# Fitting a nanobody to a charged strand of an HdeA/HdeB family protein

The site on this HdeA/HdeB family protein from Betaproteobacteria poses a mixed chemical problem. Its strands carry arginine and lysine side chains close to aromatic and aliphatic ones, along with backbone groups open to hydrogen bonding. A binder has to accommodate charge, nonpolar shape and backbone geometry within one small area.

Target sequence: MRTLLLAVAACFAFHAHAADEPKKPPVTLDFRLEPGKIHEECMKLAKDQAKRFEWTSDTNIDFNVHYHKGQEAFYPFKANNRKAAKARFVADHADEYCWMWIAKKEPATVRGSIK

Starting nanobody (VHH) sequence: QVQLVESGGGSVQAGGSLRLSCAASGNVSDILTYGWFRQAPGKEREGVAALNAVDGSTYYADSVKGRFTVSLDNAKNTVYLQMNSLKPEDTALYYCAAADEELLYSFFKPENYDYWGQGTQVTVSA

Folding the sequences together gives this model.
């Protein structure tokens, strides 16, 4: 009775889960922004977790991928005044990362995915 | 669907220069990232330089920064690696690589590239 229950060796399998976030379903992008408005898609990524994303816009927009440390934002990727991207992002540390689209002076219709 | 062919390798004395070329053919409009990698005997393949074909941004390994320059001639679909001030430790088989995505933080990871050349040898004598 005393020894076998400490074969909670099953707990080390749980350790692997803590290191790798479960794969989430693809995010489908299909939204319209009025001038000056933003759209964000945020997700938690583990260290070395990769996300592929692709988007198009009918007008030029500003775009970034960012994360926060307290009140400060950090921008591993910025793509300003563009109508498209097809990219692969790899998290260099575990954090919550946000994909952000910003309409400029024209409205924008954005379509694509984050996988 | 994309082929890459390197040329311009050879032997040179330390302090010399070489220019490598990588000619791309096939669906070249799909290429969004070019990379140069090298592999010395007994070592792992390592990233040397990368170029974002969308905005022209360039990236270099610390060991070559200031000595090597990557560039793209869109008219010829050819990527160049200008190698100046060569050192014996630059001796390696040099590979051109391409991806159909912009690579963010990951442009020196070989597994993120879709297409590879066969390599061209660079040998730098002391």
């Amino acid at each position: 009775m005393r020894t076998l229950l400490l074969a909670v060796a099953a707990c080390f399998a749980f350790h692997a889960h803590a290191a790798d976030e479960p794969k989430k379903p693809p995010v489908t992008l299909d939204f319209r922004l009025e001038p000056g408005k933003i759209h964000e898609e945020c997700m938690k990524l583990a260290k070395d977790q990769a996300k592929r994303f692709e988007w198009t816009s009918d007008t030029n927009i500003d775009f970034n991928v960012h994360y926060h440390k307290g009140q400060e934002a950090f921008y591993p990727f910025k793509a300003n005044n563009r109508k498209a991207a097809k990219a692969r992002f790899v998290a260099d540390h575990a954090d919550e990362y946000c994909w952000m689209w910003i309409a400029k002076k024209e409205p924008a219709t954005v379509r694509g995915s984050i996988k | 669907q994309v082929q890459l062919v390197e040329s311009g390798g050879g032997s040179v004395q330390a302090g010399g220069s070489l220019r490598l070329s990588c000619a791309a053919s096939g669906n070249v409009s799909d290429i969004l990232t070019y990379g140069w990698f090298r592999q010395a005997p007994g070592k792992e393949r390592e990233g040397v330089a990368a170029l974002n074909a969308v905005d022209g941004s360039t990236y270099y390994a610390d060991s070559v920064k200031g000595r090597f320059t990557v560039s793209l001639d869109n008219a010829k679909n050819t990527v160049y690696l200008q190698m100046n001030s060569l050192k014996p430790e630059d001796t390696a088989l040099y590979y051109c690589a391409a991806a159909d995505e912009e690579l963010l933080y990951s442009f020196f990871k070989p597994e993120n590239y879709d297409y590879w050349g066969q390599g061209t040898q660079v040998t730098v004598s002391a």

Every structure and outcome here is computed, and no binding has been measured. Residues are numbered sequentially along each chain, without an antibody numbering scheme. Edits are always to the binder, and each variant is compared with the parent sequence, meaning the best design so far.

The starting binder engages the site through its CDR3 loop. Its D100, E101 and E102 form salt bridges with basic target residues, while L104 lies against target F53, F77 and F89. The backbones of binder E102 and L104 hydrogen-bond to the target strand carrying K86 and R88.

## CDR3 along the target strand

Q: What do L32Y, E102D and N112W do together?

A: Predicted binding is much weaker. In the parent sequence, E102 forms a salt bridge with target R82 and backbone hydrogen bonds with target K86 and R88. Binder N112 hydrogen-bonds to target R88, and L32 in CDR1 grazes target K86. The variant cannot be placed reliably, so its contacts are unknown. Aspartate may be too short to keep the salt bridge and backbone pairing at once, but any of the edits could contribute.

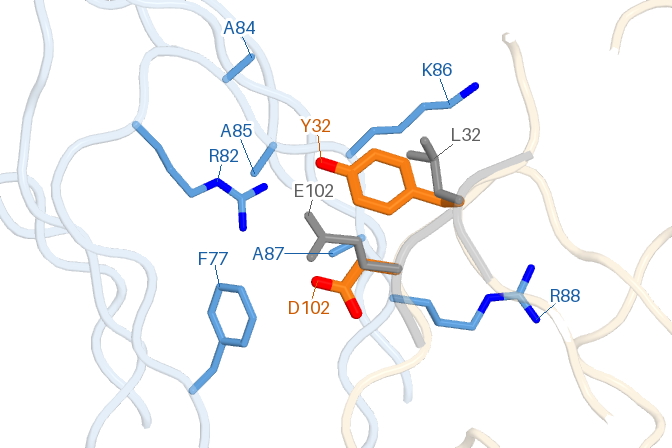
E102D and L32Y are overlaid on the parent's pose, with old side chains in gray, new ones in orange and target residues, including R82, K86 and R88, in blue. Dashes in these pictures mark polar contacts in a single prediction; the discussion ignores those that don't recur across predictions.

Q: How does a variant with L103T and S106G fare?

A: It is expected to be a weaker binder. Position 103 only brushes target R88 as either leucine or threonine. Binder S106 rests against target V90, and glycine, lacking a side chain, gives up most of that contact, which is the likelier cost.

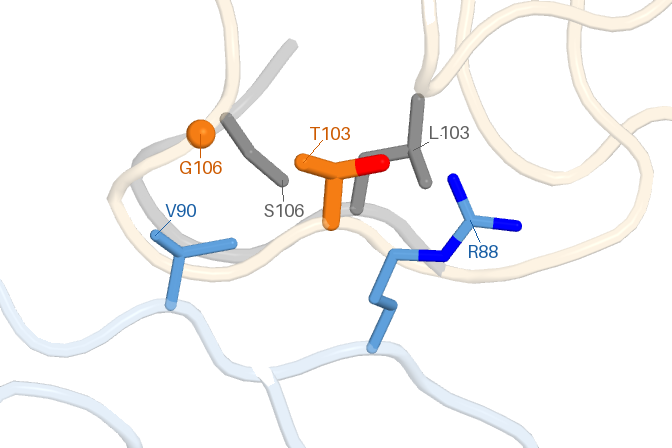
S106G and L103T are shown with target R88 and V90.

Q: What follows from L103V with L104Y?

A: Predicted binding is reduced. V103 stays at the margin of target R88. Binder L104 contacts target F53, F77, A87, R88 and F89, whereas tyrosine keeps only F77 and loses the backbone hydrogen bond to R88. Its larger, hydroxyl-bearing ring probably fits this nonpolar patch poorly. New salt bridges from binder D100 and D114 to target R88 do not make up the difference.

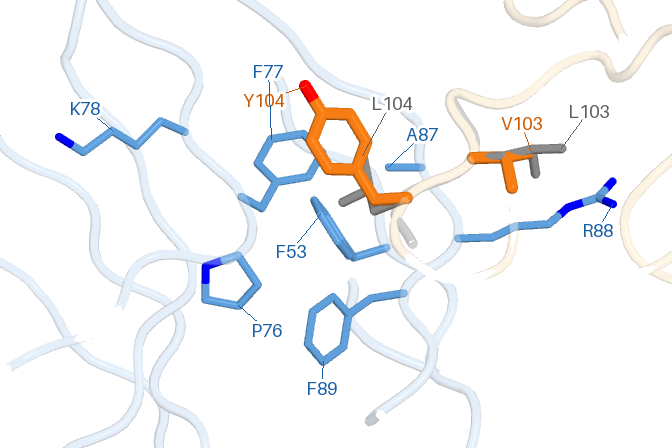
L104Y and L103V appear beside target F53, F77, R88 and F89.

Q: What is the effect of L32Y, E101D and N112G?

A: The combination is predicted to be deleterious. Y32 settles against target K86, and D101 keeps the salt bridges to target R52 and R88 while adding one to K86. G112 hydrogen-bonds to target R88 through backbone but loses the asparagine's packing. With binder D100 and L103 also gaining contacts, the interface offers no clear explanation.

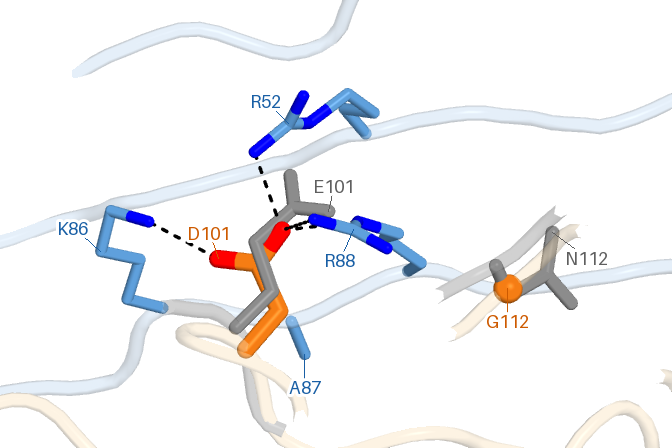
E101D and N112G are shown with target R52, K86, A87 and R88.

Q: How do V28T, L103I and L104I change the prediction?

A: Predicted binding is improved, and this variant becomes the parent sequence. I104 retains the leucine's contacts and also reaches target P76, while binder N112 gains a backbone hydrogen bond to target R88. Position 103 remains peripheral, and position 28 in CDR1 has no lasting contact before or after. Isoleucine branches at its beta carbon and favors an extended backbone, so it may suit pairing with a strand, although no single edit can be credited.

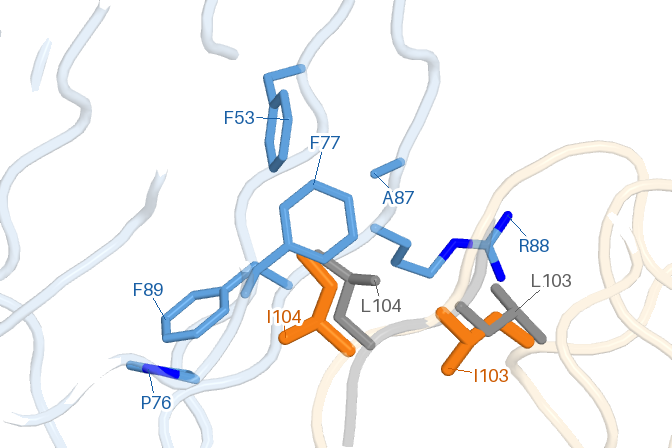
L104I and L103I are drawn with target F53, P76, F77, R88 and F89.

## The surface around target F89 and V90

Q: What happens with D100S and S106L?

A: Predicted binding is weaker. Serine cannot replace the salt bridge from binder D100 to target K86. L106 contacts target V90 as serine does, and binder I104 loses its packing against target R88. The missing charge pair is a plausible cause.

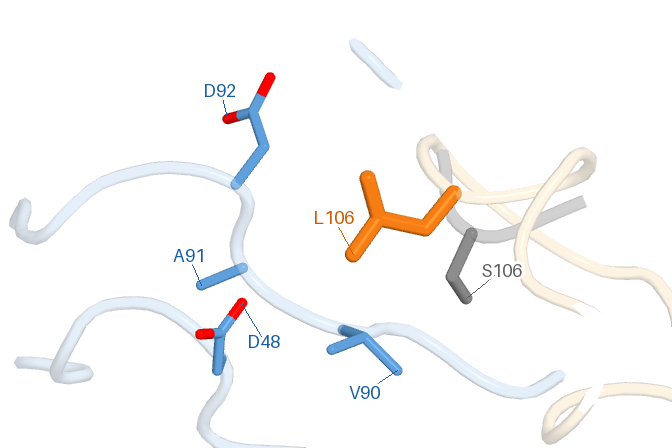
S106L is shown near target D48, V90, A91 and D92.

Q: What comes of combining V54L, I104Y and S106A?

A: The variant is expected to be a much weaker binder, and it has no dependable modelled position. In the parent sequence, V54 in CDR2 skims target R82, I104 occupies the aromatic patch and S106 meets target V90. Tyrosine at 104 is a reasonable suspect, given the contacts it loses in the earlier variant.

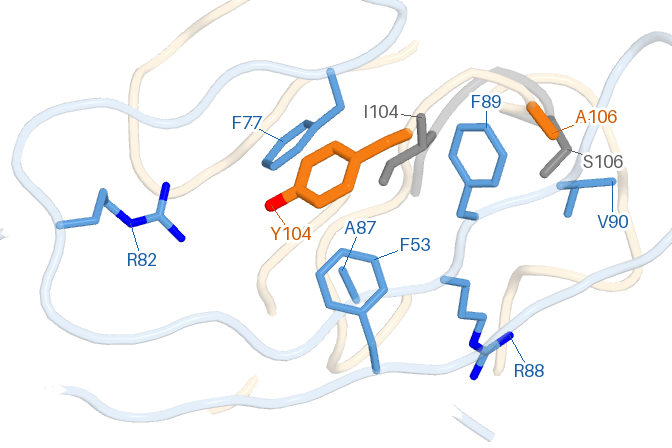
I104Y and S106A appear with target F53, F77, F89 and V90.

Q: How does Y105G paired with N112W compare?

A: The pair is predicted to be beneficial and is carried forward. Binder Y105 lies against target P76, F89 and D92, whereas glycine only grazes V90. W112 extends the asparagine's contact with target R88 to A50 and V90, as suits a broad ring able to cover both arginine and aliphatic groups.

Binder I104 gains a backbone hydrogen bond to target V90 while leaving target F53 and P76, so longer strand pairing may outweigh the lost packing. N112W also occurs in the much weaker variant containing E102D, so tryptophan does not guarantee a gain.

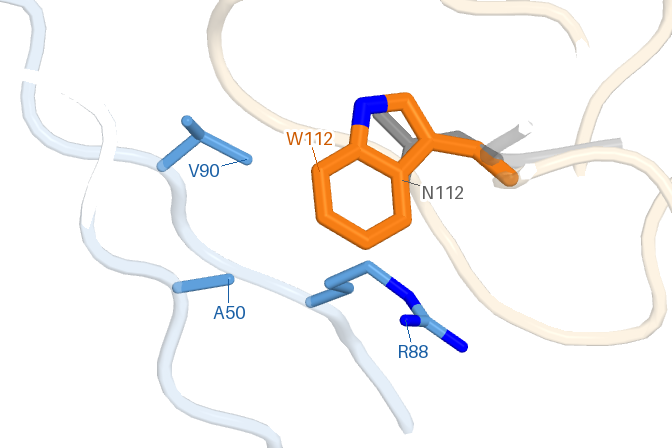
N112W is shown with target A50, R88 and V90.

Q: What do I104L, G105R and S106G do to this parent sequence?

A: Predicted binding is greatly reduced. L104 touches more of the patch, including target F53 and A87, and R105 forms a salt bridge with target D92. However, position 104 loses its backbone hydrogen bond to target V90, and G106 has no stable contact. The hold on that end of the strand may matter more than the added side-chain contacts.

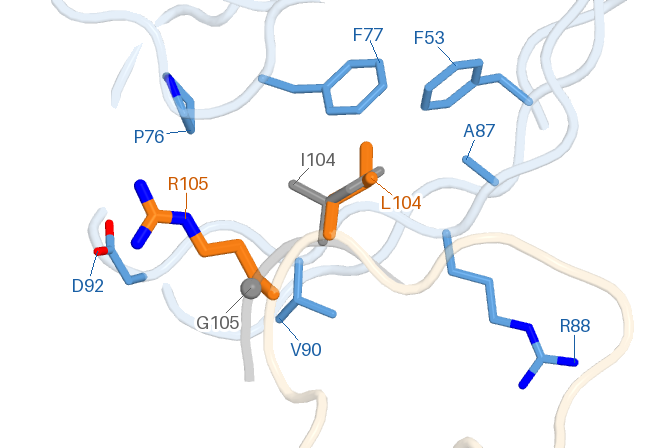
I104L and G105R are drawn with target F53, F77, R88, V90 and D92.

Q: What is predicted for G105R, S106L and W112N?

A: A much weaker binder is expected. R105 hydrogen-bonds to the backbone of target V90, and L106 keeps contact with that residue. N112 retains target R88 but gives up the tryptophan's reach to A50 and V90, and binder I104 loses its backbone bond to V90. Both variants with R105 lack that bond, suggesting that glycine helps the loop make it.

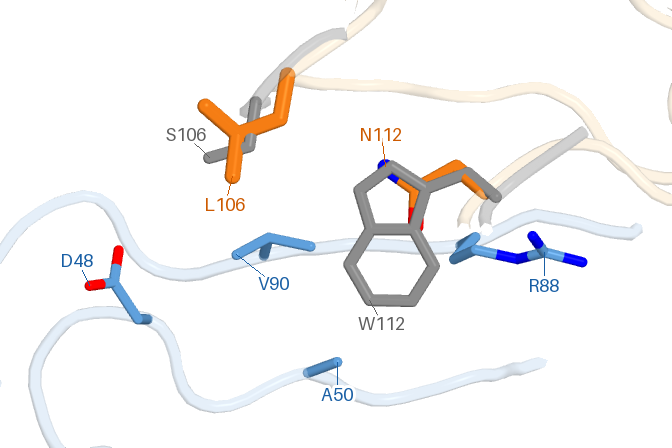
W112N and S106L appear beside target D48, A50, R88 and V90.

## The basic residues and the interface rim

Q: How does the design respond to E102T, I103F and W112M?

A: These edits are predicted to be strongly deleterious, and no reliable arrangement of the complex emerges. Threonine removes the charge that pairs with target R82, methionine replaces the ring covering target A50, R88 and V90, and phenylalanine adds bulk at a marginal contact. Both variants that replace E102 lack a clear placement, which points to the glutamate without isolating it.

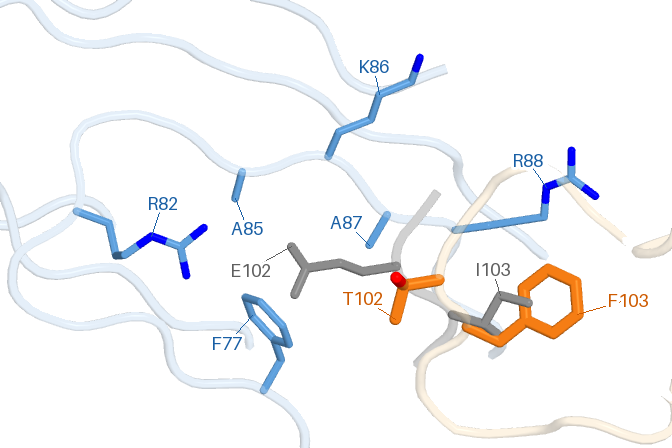
E102T and I103F are shown with target F77, R82, K86 and R88.

Q: What about the conservative set D100E, I103V and I104L?

A: Predicted binding is far weaker. E100 keeps the charge but loses the salt bridge to target K86, so side-chain length appears to matter. V103 remains peripheral, and L104 keeps the backbone bonds while adding target F53 and A87. The lost salt bridge and the altered branching at 104 may both contribute.

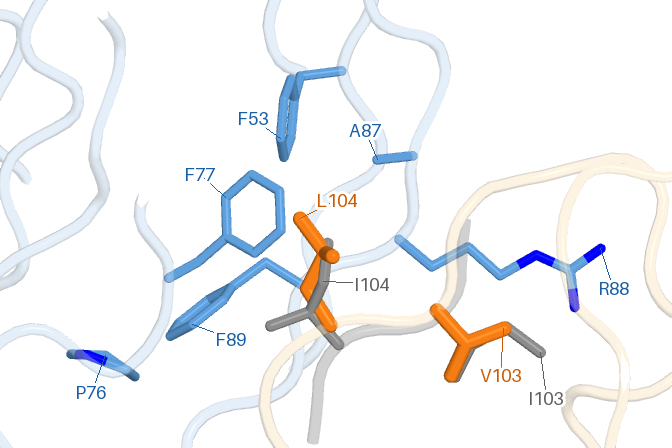
I104L and I103V are drawn with target F53, F77, A87, R88 and F89.

Q: What results from S57K in CDR2 and F107P in CDR3?

A: The variant is expected to be a stronger binder and becomes the parent sequence. Neither position has a persistent target contact before or after. Elsewhere, binder I103 now rests against target R88, and W112 leaves target A50. Proline might restrict CDR3 to a suitable shape, but the contacts do not establish a cause.

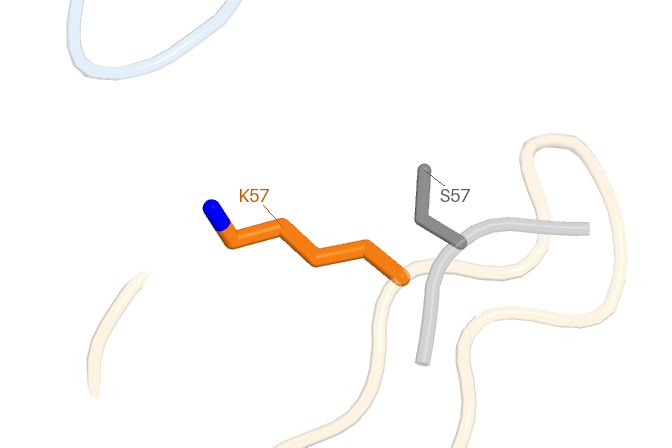
S57K is shown with no target residue near enough to draw.

## Binder position 104 and the aromatic patch

Q: What is the outcome of L32Y with I104H?

A: Predicted binding is sharply reduced. Y32 loses the leucine's faint contact with target K86. H104 preserves the backbone bonds to target R88 and V90 and still meets F77, but it no longer reaches F89. A flat, polar imidazole is probably a poor substitute for an aliphatic group against these phenylalanines.

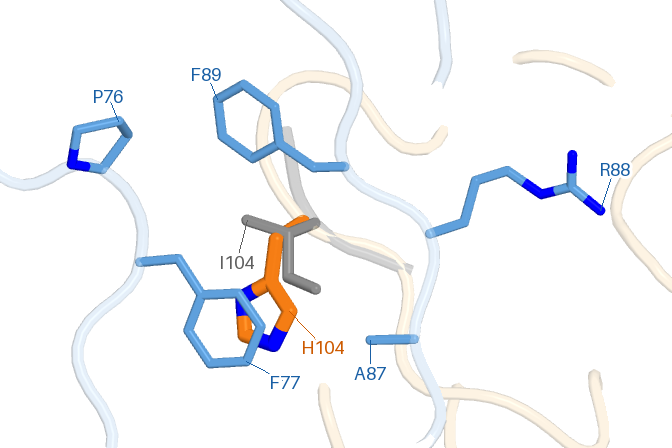
I104H appears with target P76, F77, A87, R88 and F89.

Q: How do I104L, S106L and W112N fare together?

A: The set is predicted to be deleterious. L104 adds target F53 and A87, and L106 adds target D92 and a backbone bond to V90. N112 makes a backbone hydrogen bond to target R88 but loses the tryptophan's cover of R88 and V90. The salt bridge from binder D100 to target K86 also goes, as does the packing of binder I103. These losses seem to outweigh the gains, which include salt bridges from binder K109 and D114 to target D48 and R88, respectively.

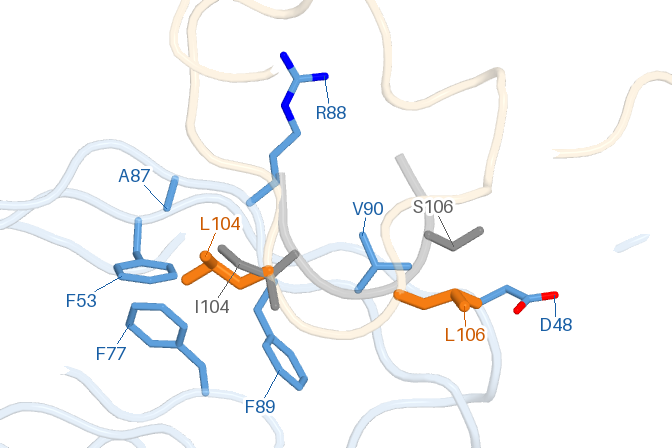
I104L and S106L are shown with target D48, F53, F77, F89 and V90.

Q: What if I104L and W112N come with I103L instead?

A: Predicted binding is much weaker than for the parent sequence. L103 draws back from target R88, and N112 hydrogen-bonds to that arginine but leaves target V90. L104 again adds target F53 and A87, and binder K109 pairs with target D48. Losing both the tryptophan's surface and the beta branching at 103 and 104 may explain the result.

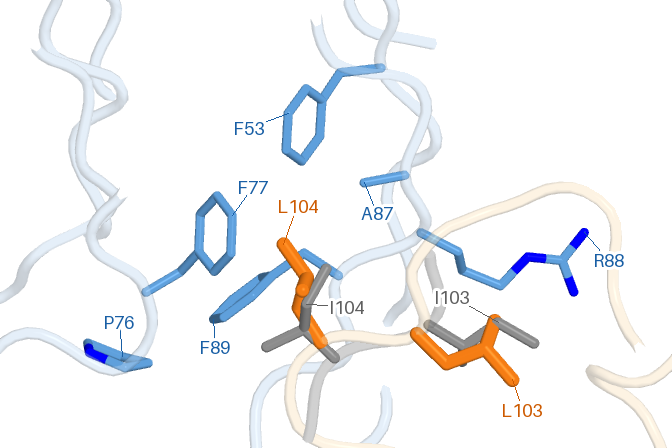
I104L and I103L appear beside target F53, F77, R88 and F89.

Q: What do I104V and S106A do?

A: They are predicted to be strongly deleterious. V104 keeps the isoleucine's partners and backbone bonds, while A106 retains little of the serine's contact with target V90. Binder D100 loses its salt bridge to target K86, and I103 loosens from target R88. The smaller side chains may let the loop shift, and beta branching at 104 is not enough to protect this variant.

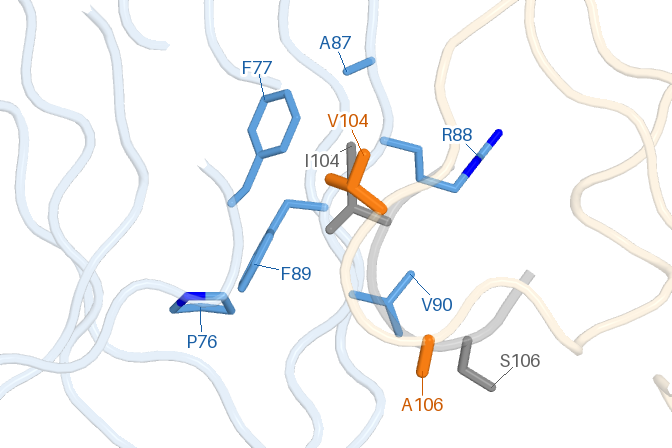
I104V and S106A are drawn with target F77, R88, F89 and V90.

## The whole interface

The best design carries V28T, S57K, L103I, L104I, Y105G, F107P and N112W. It is expected to be a much stronger binder than the starting nanobody, and its interface is modelled with confidence.

Final sequence: QVQLVESGGGSVQAGGSLRLSCAASGNTSDILTYGWFRQAPGKEREGVAALNAVDGKTYYADSVKGRFTVSLDNAKNTVYLQMNSLKPEDTALYYCAAADEEIIGSPFKPEWYDYWGQGTQVTVSA

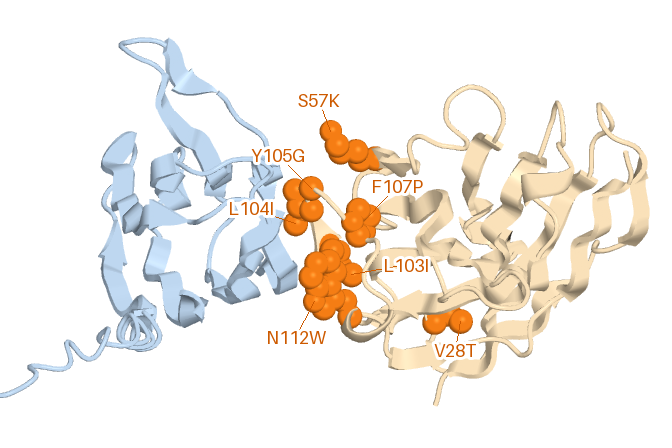
The final complex shows the target in pale blue and the binder in pale orange, with side chains that differ from the start as orange spheres.

The predictions favor a CDR3 that pairs with the target strand, through backbone hydrogen bonds from binder E102 to target K86 and R88 and from binder I104 to target R88 and V90. They also favor acids of particular lengths: D100 for target K86, E101 for target R52 and R88, and E102 for target R82.

For packing, the preferred binder residues are I103 against target R88, I104 against target F77 and F89, S106 beside target V90, and W112 across target R88 and V90. Binder G105 and P107 may help shape the loop. Because every variant combines edits, these individual preferences remain inferences.

The predictions argue against removing or resizing the acids, replacing S106 or W112, or exchanging I104 for a polar ring or even for leucine or valine. Extra contacts alone do not reliably improve predicted binding, and the favored design keeps its backbone pairing, charge pairs and nonpolar fit together.